# Mutating a minibinder against cyclic pyranopterin monophosphate synthase

The target is bacterial cyclic pyranopterin monophosphate synthase: MELTHLDGEGQAFMVDVGGKEMTERVAVAAALVKMKPETLELILAGNIKKGDVFASARIAGIMAAKRTPDLIPLCHPIPLTSAAVEVKPQKPDAVEIIVTVKCRYTTGVEMEALTAASVAALTIYDMCKAVDRGMEITCLRLLSKSGGRSGEYHRTETE

The starting binder is: MRRRLTDEEREEAARIAIEALSVDTGAPVRAVIVEDESPPGSGQPGSMERDPETGVETYTITAADARALRRILASR

Here is the predicted structure of the unmutated complex.
């Protein structure tokens, strides 16, 4: 082991090169809920009996990001600094979900972002299933991540 | 379509959110109620930010989000 650092008093101490650094980590994930155009119209008109679909999906996503280690067994608890959920109509026949999660930690938050997007999508399905059992949750994917040892990832459109 | 919330409406939405979240989270909670600039059910972002020094969680949400919180948590 080699001495690589001195403190302000001239004393040497060893740096553990195997340790992980606390860094800012950001992950963005997305999902799409495909549906009949009539179903989307009911959502936008506020005519779903269980309540406001988009508000419920936003809240469910935020809560799921925080509870990811309870749902994904190999994920460790991470103290998130931010969870943001956007739920938008994609006319004529879909709802798009975009989730951004941030932390300052030694592990990335891509699973938190993906889990949040998944649960927001499931909330839309659950609230609307009485009028549209044929909805499809699709395109669950990571859009980007930054921070950490593995570097940055940004999804590109290849097709 | 822009209808501003009164101060009383904003305060009520914040109380609803804080009451609901206080049952669910183990952290101190603040709520910032933002105007919904779109028709009901459109894509206004909702967010939570956590102060790493104090642990306070600040939720930036609409009045509709606050009511959804109450409905979801009251169903338990």
């Amino acid at each position: 082991m080699e001495l690589t650092h001195l403190d302000g008093e001239g004393q040497a101490f060893m740096v553990d090169v195997g340790g992980k650094e606390m860094t800012e980590r950001v992950a963005v994930a997305a999902a799409l809920v495909k549906m009949k155009p009539e179903t989307l119209e009911l959502i936008l008109a506020g005519n779903i009996k269980k309540g406001d679909v988009f508000a419920s999906a936003r809240i469910a996503g935020i809560m799921a990001a925080k509870r990811t280690p309870d749902l994904i067994p190999l994920c460790h608890p991470i103290p998130l600094t931010s969870a943001a959920v956007e739920v938008k109509p994609q006319k004529p026949d879909a709802v798009e979900i975009i989730v951004t999660v941030k932390c300052r930690y030694t592990t990335g938050v891509e699973m938190e972002a993906l889990t949040a997007a998944s649960v927001a999508a499931l909330t839309i399905y659950d609230m609307c299933k009485a009028v549209d059992r044929g909805m499809e949750i699709t395109c669950l994917r990571l859009l980007s991540k930054s921070g950490g040892r593995s570097g940055e990832y940004h999804r590109t459109e290849t097709e | 379509m822009r209808r501003r919330l009164t101060d009383e409406e904003r305060e009520e939405a914040a109380r609803i959110a804080i009451e609901a979240l206080s049952v669910d989270t183990g952290a101190p909670v603040r709520a910032v109620i933002v105007e919904d600039e779109s028709p009901p059910g459109s894509g206004q972002p909702g967010s939570m930010e956590r102060d790493p020094e104090t642990g306070v969680e600040t939720y930036t949400i609409t009045a509709a989000d606050a009511r959804a919180l109450r409905r979801i948590l009251a169903s338990r």

Every structure and binding effect described here comes from prediction, not measurement.

## 1. P45D

The binder's loop residue P45 rests against target E86. What does P45D do to the strength of the complex?

Nothing notable, by prediction. D45 still touches E86, now with like charges close together, while binder Q44 gains contact with target R58 and a backbone hydrogen bond to target V87. These effects may cancel. P45 stays.

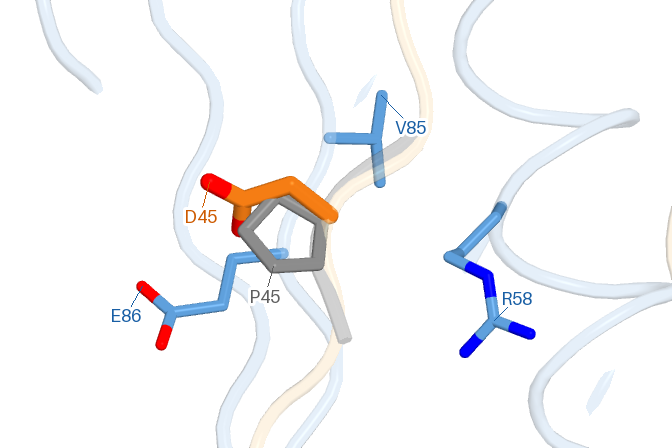
P45D beside target R58, V85 and E86, with the old side chain gray, the new one orange and target residues blue. These views use one predicted model apiece and draw its polar contacts as dashes; the text goes by what most predictions agree on, which may be fewer bonds.

## 2. D65Q

D65, in the binder's second helix, touches target A55 and I59 and forms a salt bridge with target R58. How would binding shift if the binder took on D65Q?

It is predicted to weaken. Glutamine keeps the contacts with A55 and I59 but loses the salt bridge, and binder I72 slips off I59. The missing negative charge is the likely cause, and D65 stays.

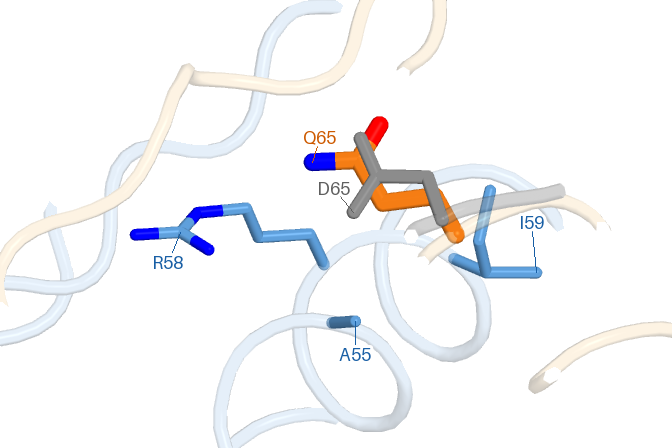
D65Q with target A55, R58 and I59.

## 3. E57R

E57, on the binder's third strand, forms a salt bridge with target K66. Is E57R a gain, a loss or neutral for binding?

A predicted loss. Arginine places a positive charge near K66, probably turning attraction into repulsion. The mutation is dropped.

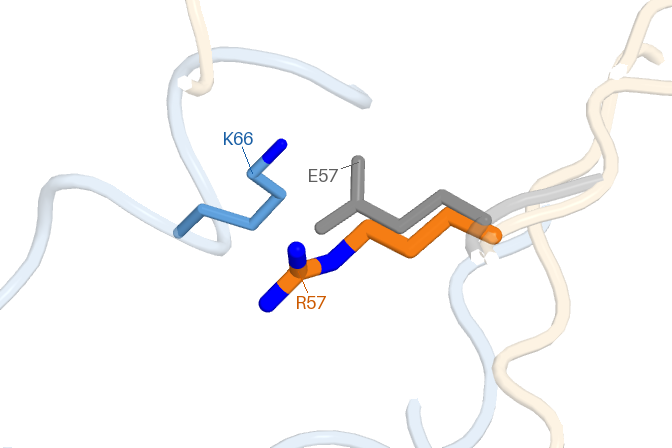
E57R with target K66.

## 4. S47T

S47, on the binder's second strand, lies against target A84. Does S47T compromise recognition of the target?

No, predicted recognition is essentially unaffected. Threonine meets the same A84, so its extra methyl group seems to add little. Elsewhere, binder R71 loses its hydrogen bond to the backbone of target K50. S47 stays.

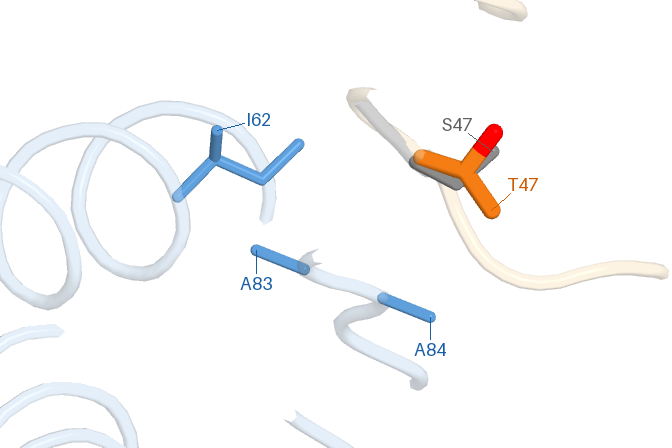
S47T with target I62, A83 and A84.

## 5. Y59Q

Y59, on the binder's third strand, forms a hydrogen bond with target K66. What does Y59Q do to the strength of the complex?

It weakens the modelled complex greatly. Q59 only grazes target I62 and K66, and the hydrogen bond is gone. The shorter, more flexible glutamine probably cannot fill the space that the aromatic ring occupies beside this target helix. Y59 stays.

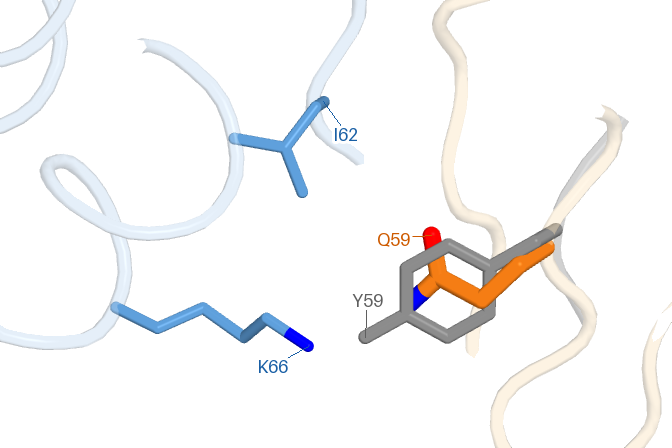
Y59Q with target I62 and K66.

## 6. G46D

G46, on the binder's second strand, pairs with target V85 through a backbone hydrogen bond. How would binding shift with G46D?

It is predicted to weaken sharply. The backbone bond survives, D46 touches target R58 and forms a salt bridge with it, and binder Y59 meets target I62, so the contacts alone do not explain the loss. One possibility is that stripping water from a carboxylate in this confined spot costs more than the salt bridge repays. The mutation is dropped.

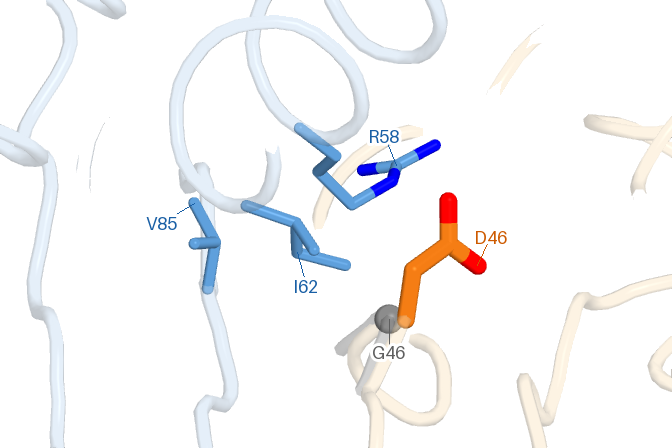
G46D with target R58, I62 and V85.

## 7. I72R

I72, in the binder's second helix, makes a hydrophobic contact with target I59. Does I72R count as a gain, a loss or neutral?

Neutral, in the prediction. R72 gives up I59 and sits near the like charge of target R67, while binder D24 gains contact with target M63. The tolerance is not obvious from these contacts, though a flexible arginine may turn its charge toward water. I72 stays.

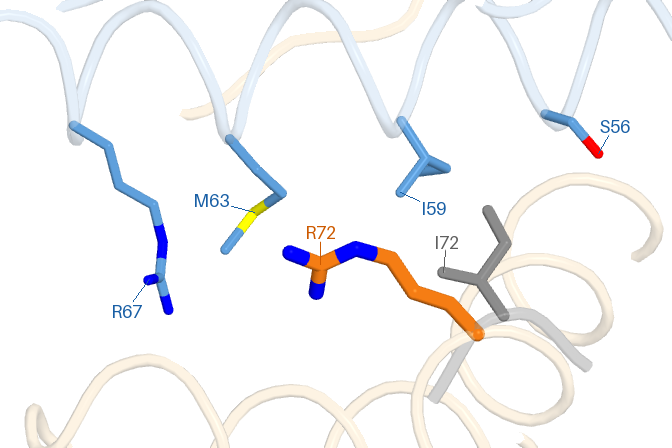
I72R with target S56, I59, M63 and R67.

## 8. Q44E

The binder's loop residue Q44 uses its backbone to form a hydrogen bond with target R58. Does Q44E compromise recognition?

No, computed recognition stays about the same. E44 has no lasting contact with the target, which suggests that this particular hydrogen bond contributes little. Q44 stays.

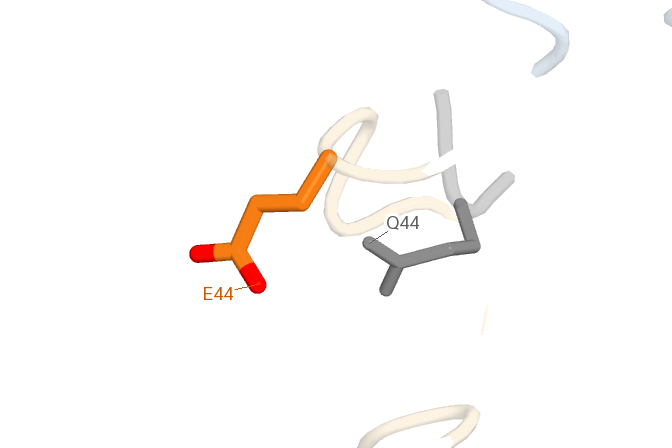
Q44E, with the old binder laid onto the new pose and no target residue near enough to draw.

## 9. E57W

In the best design so far, binder E57 still pairs with the charge of target K66. What does E57W do to the strength of the complex?

Nothing notable is predicted. The salt bridge goes, but tryptophan lies against target K66, L80 and T81. Binder M48 also gains contact with target I62 and A83, and binder E49 with target S82. Broader packing plausibly replaces the charge pair, a compensation that arginine lacks in step 3. E57 stays.

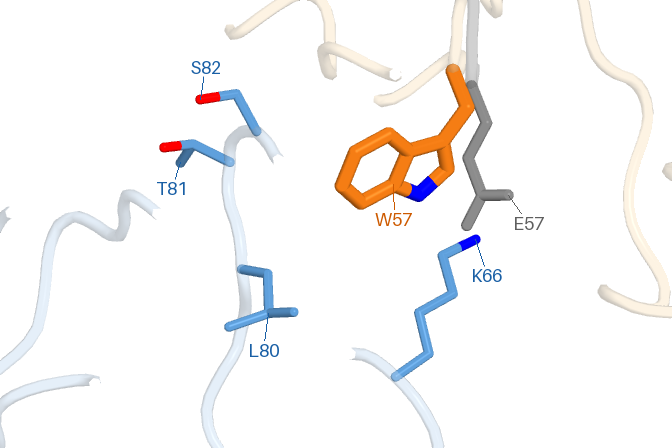
E57W with target K66, L80, T81 and S82.

## 10. G46V

Binder G46 offers the target only its backbone bond to V85. How would binding shift if the binder took on G46V?

It is expected to weaken. V46 keeps that bond and reaches target R58 and I62, and binder Y59 also meets I62. However, binder R71 loses its hydrogen bond to target K50, and binder I72 leaves target I59. Valine branches right next to the backbone, and that bulk may nudge the binder's second helix out of place. The mutation is dropped.

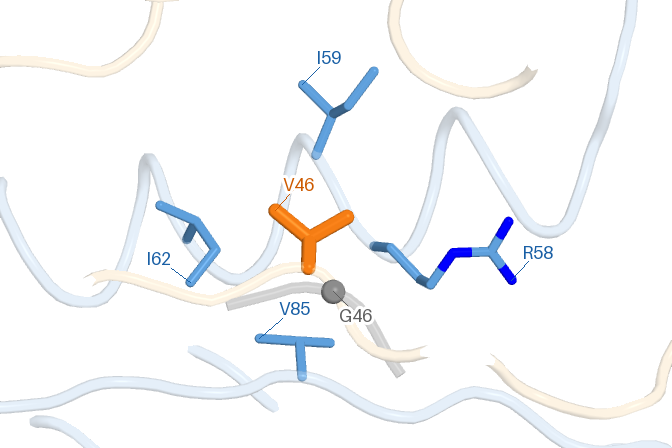
G46V with target R58, I59, I62 and V85.

## 11. G46A

The best design so far is still the starting binder, with G46 bonded to the backbone of target V85. Is G46A a gain, a loss or neutral?

A predicted gain. A46 keeps the strand pairing and adds contact with target R58, with nothing lost elsewhere. Its methyl group probably fills a small gap without aspartate's charge or valine's branching, and alanine also makes the backbone less flexible than glycine does. G46A is carried forward.

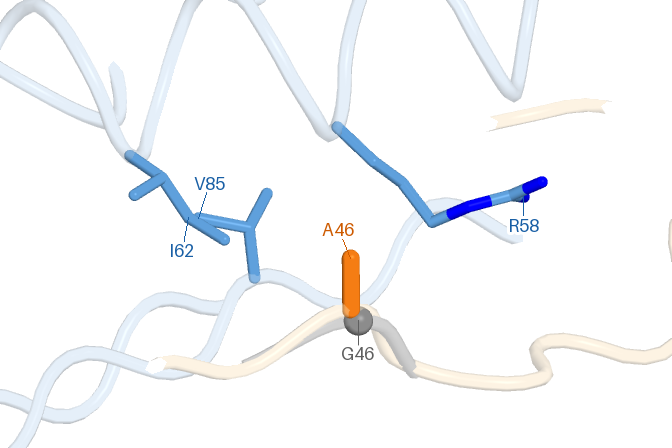
G46A with target R58, I62 and V85.

## 12. P45D

Binder P45, now next to A46, still leans on target E86. Does P45D compromise recognition in this setting?

No, modelled recognition hardly changes. D45 keeps the contact with E86, and binder Q44 again picks up target R58 and a backbone bond to target V87. Together with step 1, this suggests that the proline ring is not essential here. P45 stays.

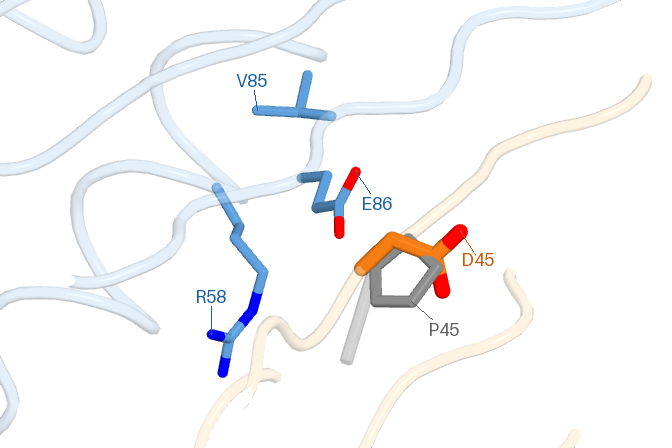
P45D in the A46 binder, with target R58, V85 and E86.

## 13. P40Y

P40, in a binder loop, only brushes target L44. What does P40Y do to the strength of the complex?

It strengthens the predicted complex. Y40 settles against target L44 and P89, and binder L73 makes contact with target M63. The large aromatic ring likely covers a nonpolar patch that proline can scarcely reach. P40Y joins G46A in the best design so far.

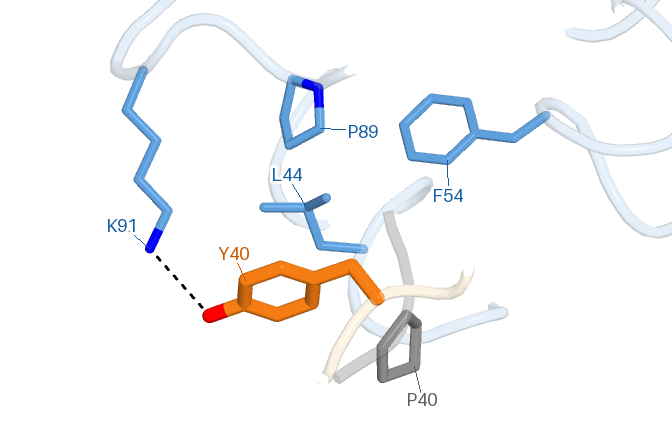
P40Y with target L44, F54, P89 and K91.

## 14. A46L

Binder A46 touches target R58 and pairs with the backbone of target V85. How would binding shift with A46L?

It is predicted to stay about level. L46 keeps both interactions and extends to target I59 and I62, but binder M48, D65 and I72 lose contact with target K66, I59 and M63, respectively. The local gain seems to be paid for elsewhere. Leucine branches farther from the backbone than valine, which may explain why it is tolerated despite being larger. A46 stays.

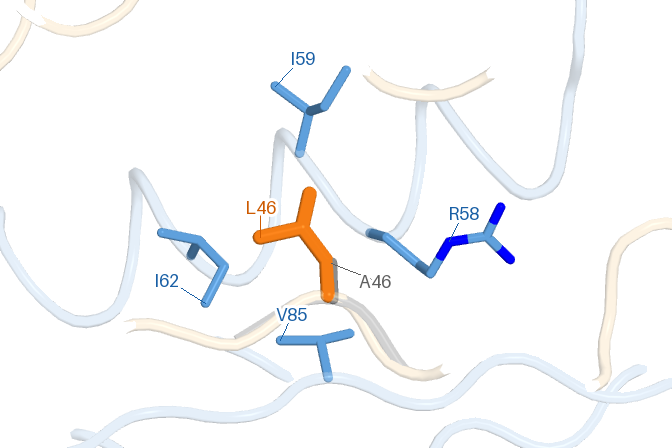
A46L with target R58, I59, I62 and V85.

## 15. A64E

A64, in the binder's second helix, makes only glancing contact with target D52 and A55. Should A64E be called a gain, a loss or neutral?

Neutral, by computation. E64 is just as loosely engaged with those residues. The position probably lies at the rim of the interface, where the new charge can remain in water. A64 stays.

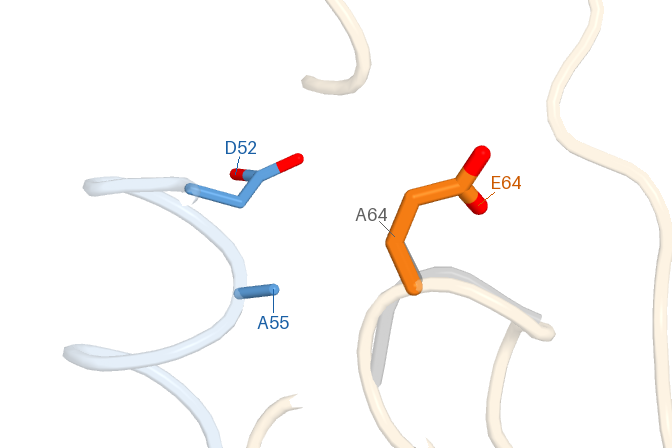
A64E with target D52 and A55.

## 16. D24L

D24, in the binder's first helix, forms a salt bridge with target R67. Does D24L compromise recognition of the target?

No, predicted recognition improves. L24 engages R67 through a backbone hydrogen bond instead. Binder S42 gains contact with target K88, and binder R50 with target L80. Meanwhile, binder Y59 loses its hydrogen bond to target K66, and binder I72 and L73 part from target M63. These mixed changes offer no clear explanation, although the binder may sit a little differently as a whole. D24L is carried forward.

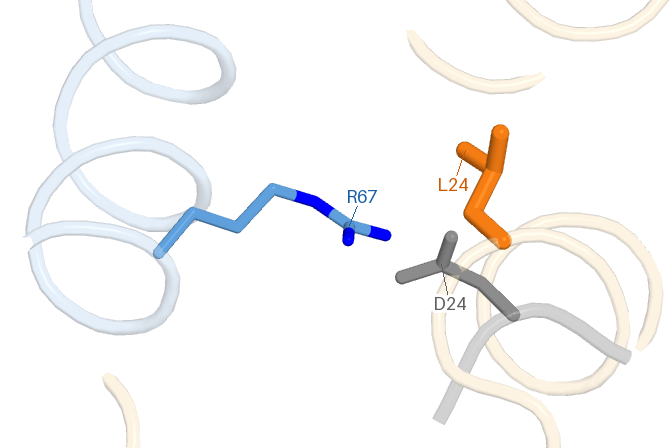
D24L with target R67.

## 17. A46Q

In the best design so far, binder A46 still rests on target R58 and bonds to the backbone of target V85. What does A46Q do to the strength of the complex?

It is predicted to weaken the complex severely. Q46 keeps the strand pairing, touches target R58, I59 and I62, and forms a hydrogen bond with the backbone of I59, while binder R50 loses target L80. The contacts alone do not account for so large a loss. Since the similarly sized leucine is tolerated, the likelier problem is burying a polar group beside the target's isoleucines, as may happen with aspartate. A46 stays.

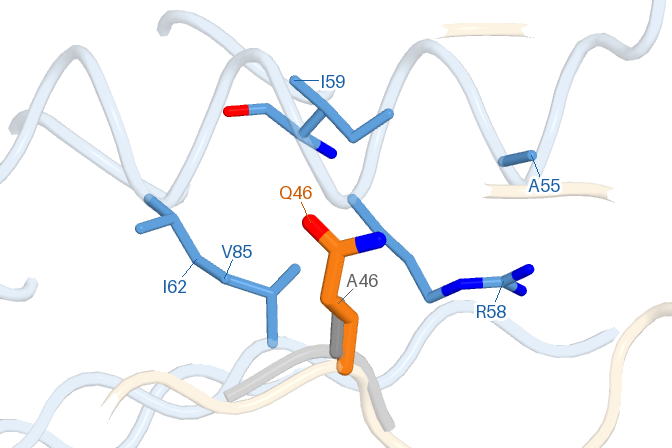
A46Q with target A55, R58, I59, I62 and V85.

## What this target wants from a binder

The best design overall is D24L+P40Y+G46A, which is predicted to bind far better than the starting binder and has a confidently modelled interface.

Its sequence is: MRRRLTDEEREEAARIAIEALSVLTGAPVRAVIVEDESPYGSGQPASMERDPETGVETYTITAADARALRRILASR

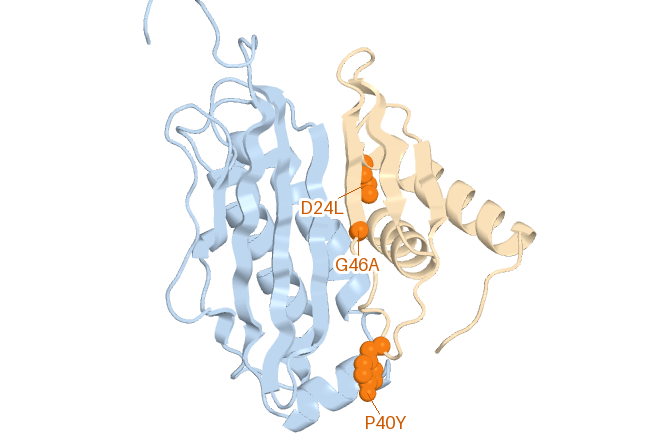
The whole final complex, with the target pale blue, the binder pale orange and the side chains that differ from the start as orange spheres.

The predictions favor a binder that pairs a strand with the target's strand from T81 to V85, through the backbones of binder A46, M48 and R50, while D65, A68, L69 and I72 of its second helix cover the target helix around A55, R58 and I59. Binder position 46 lies between these two target elements and does best with alanine. Leucine is about as good, valine is worse than glycine, and aspartate and glutamine are strongly disfavored even though they add contacts.

Around this core, the predictions favor a negative charge at binder position 65, facing target R58. Position 57, facing target K66, accepts glutamate or a broad tryptophan ring, but arginine is best avoided. Binder position 59 strongly prefers tyrosine to glutamine, perhaps for its ring, since the final design does without its hydrogen bond.

Farther out, the models favor tyrosine at binder position 40, which in the final complex lies against target L44 and K91 and forms a hydrogen bond with K91. They also prefer leucine to aspartate at binder position 24, so not every salt bridge is worth keeping. The mutations tried at binder positions 44, 45, 47, 64 and 72 make little predicted difference.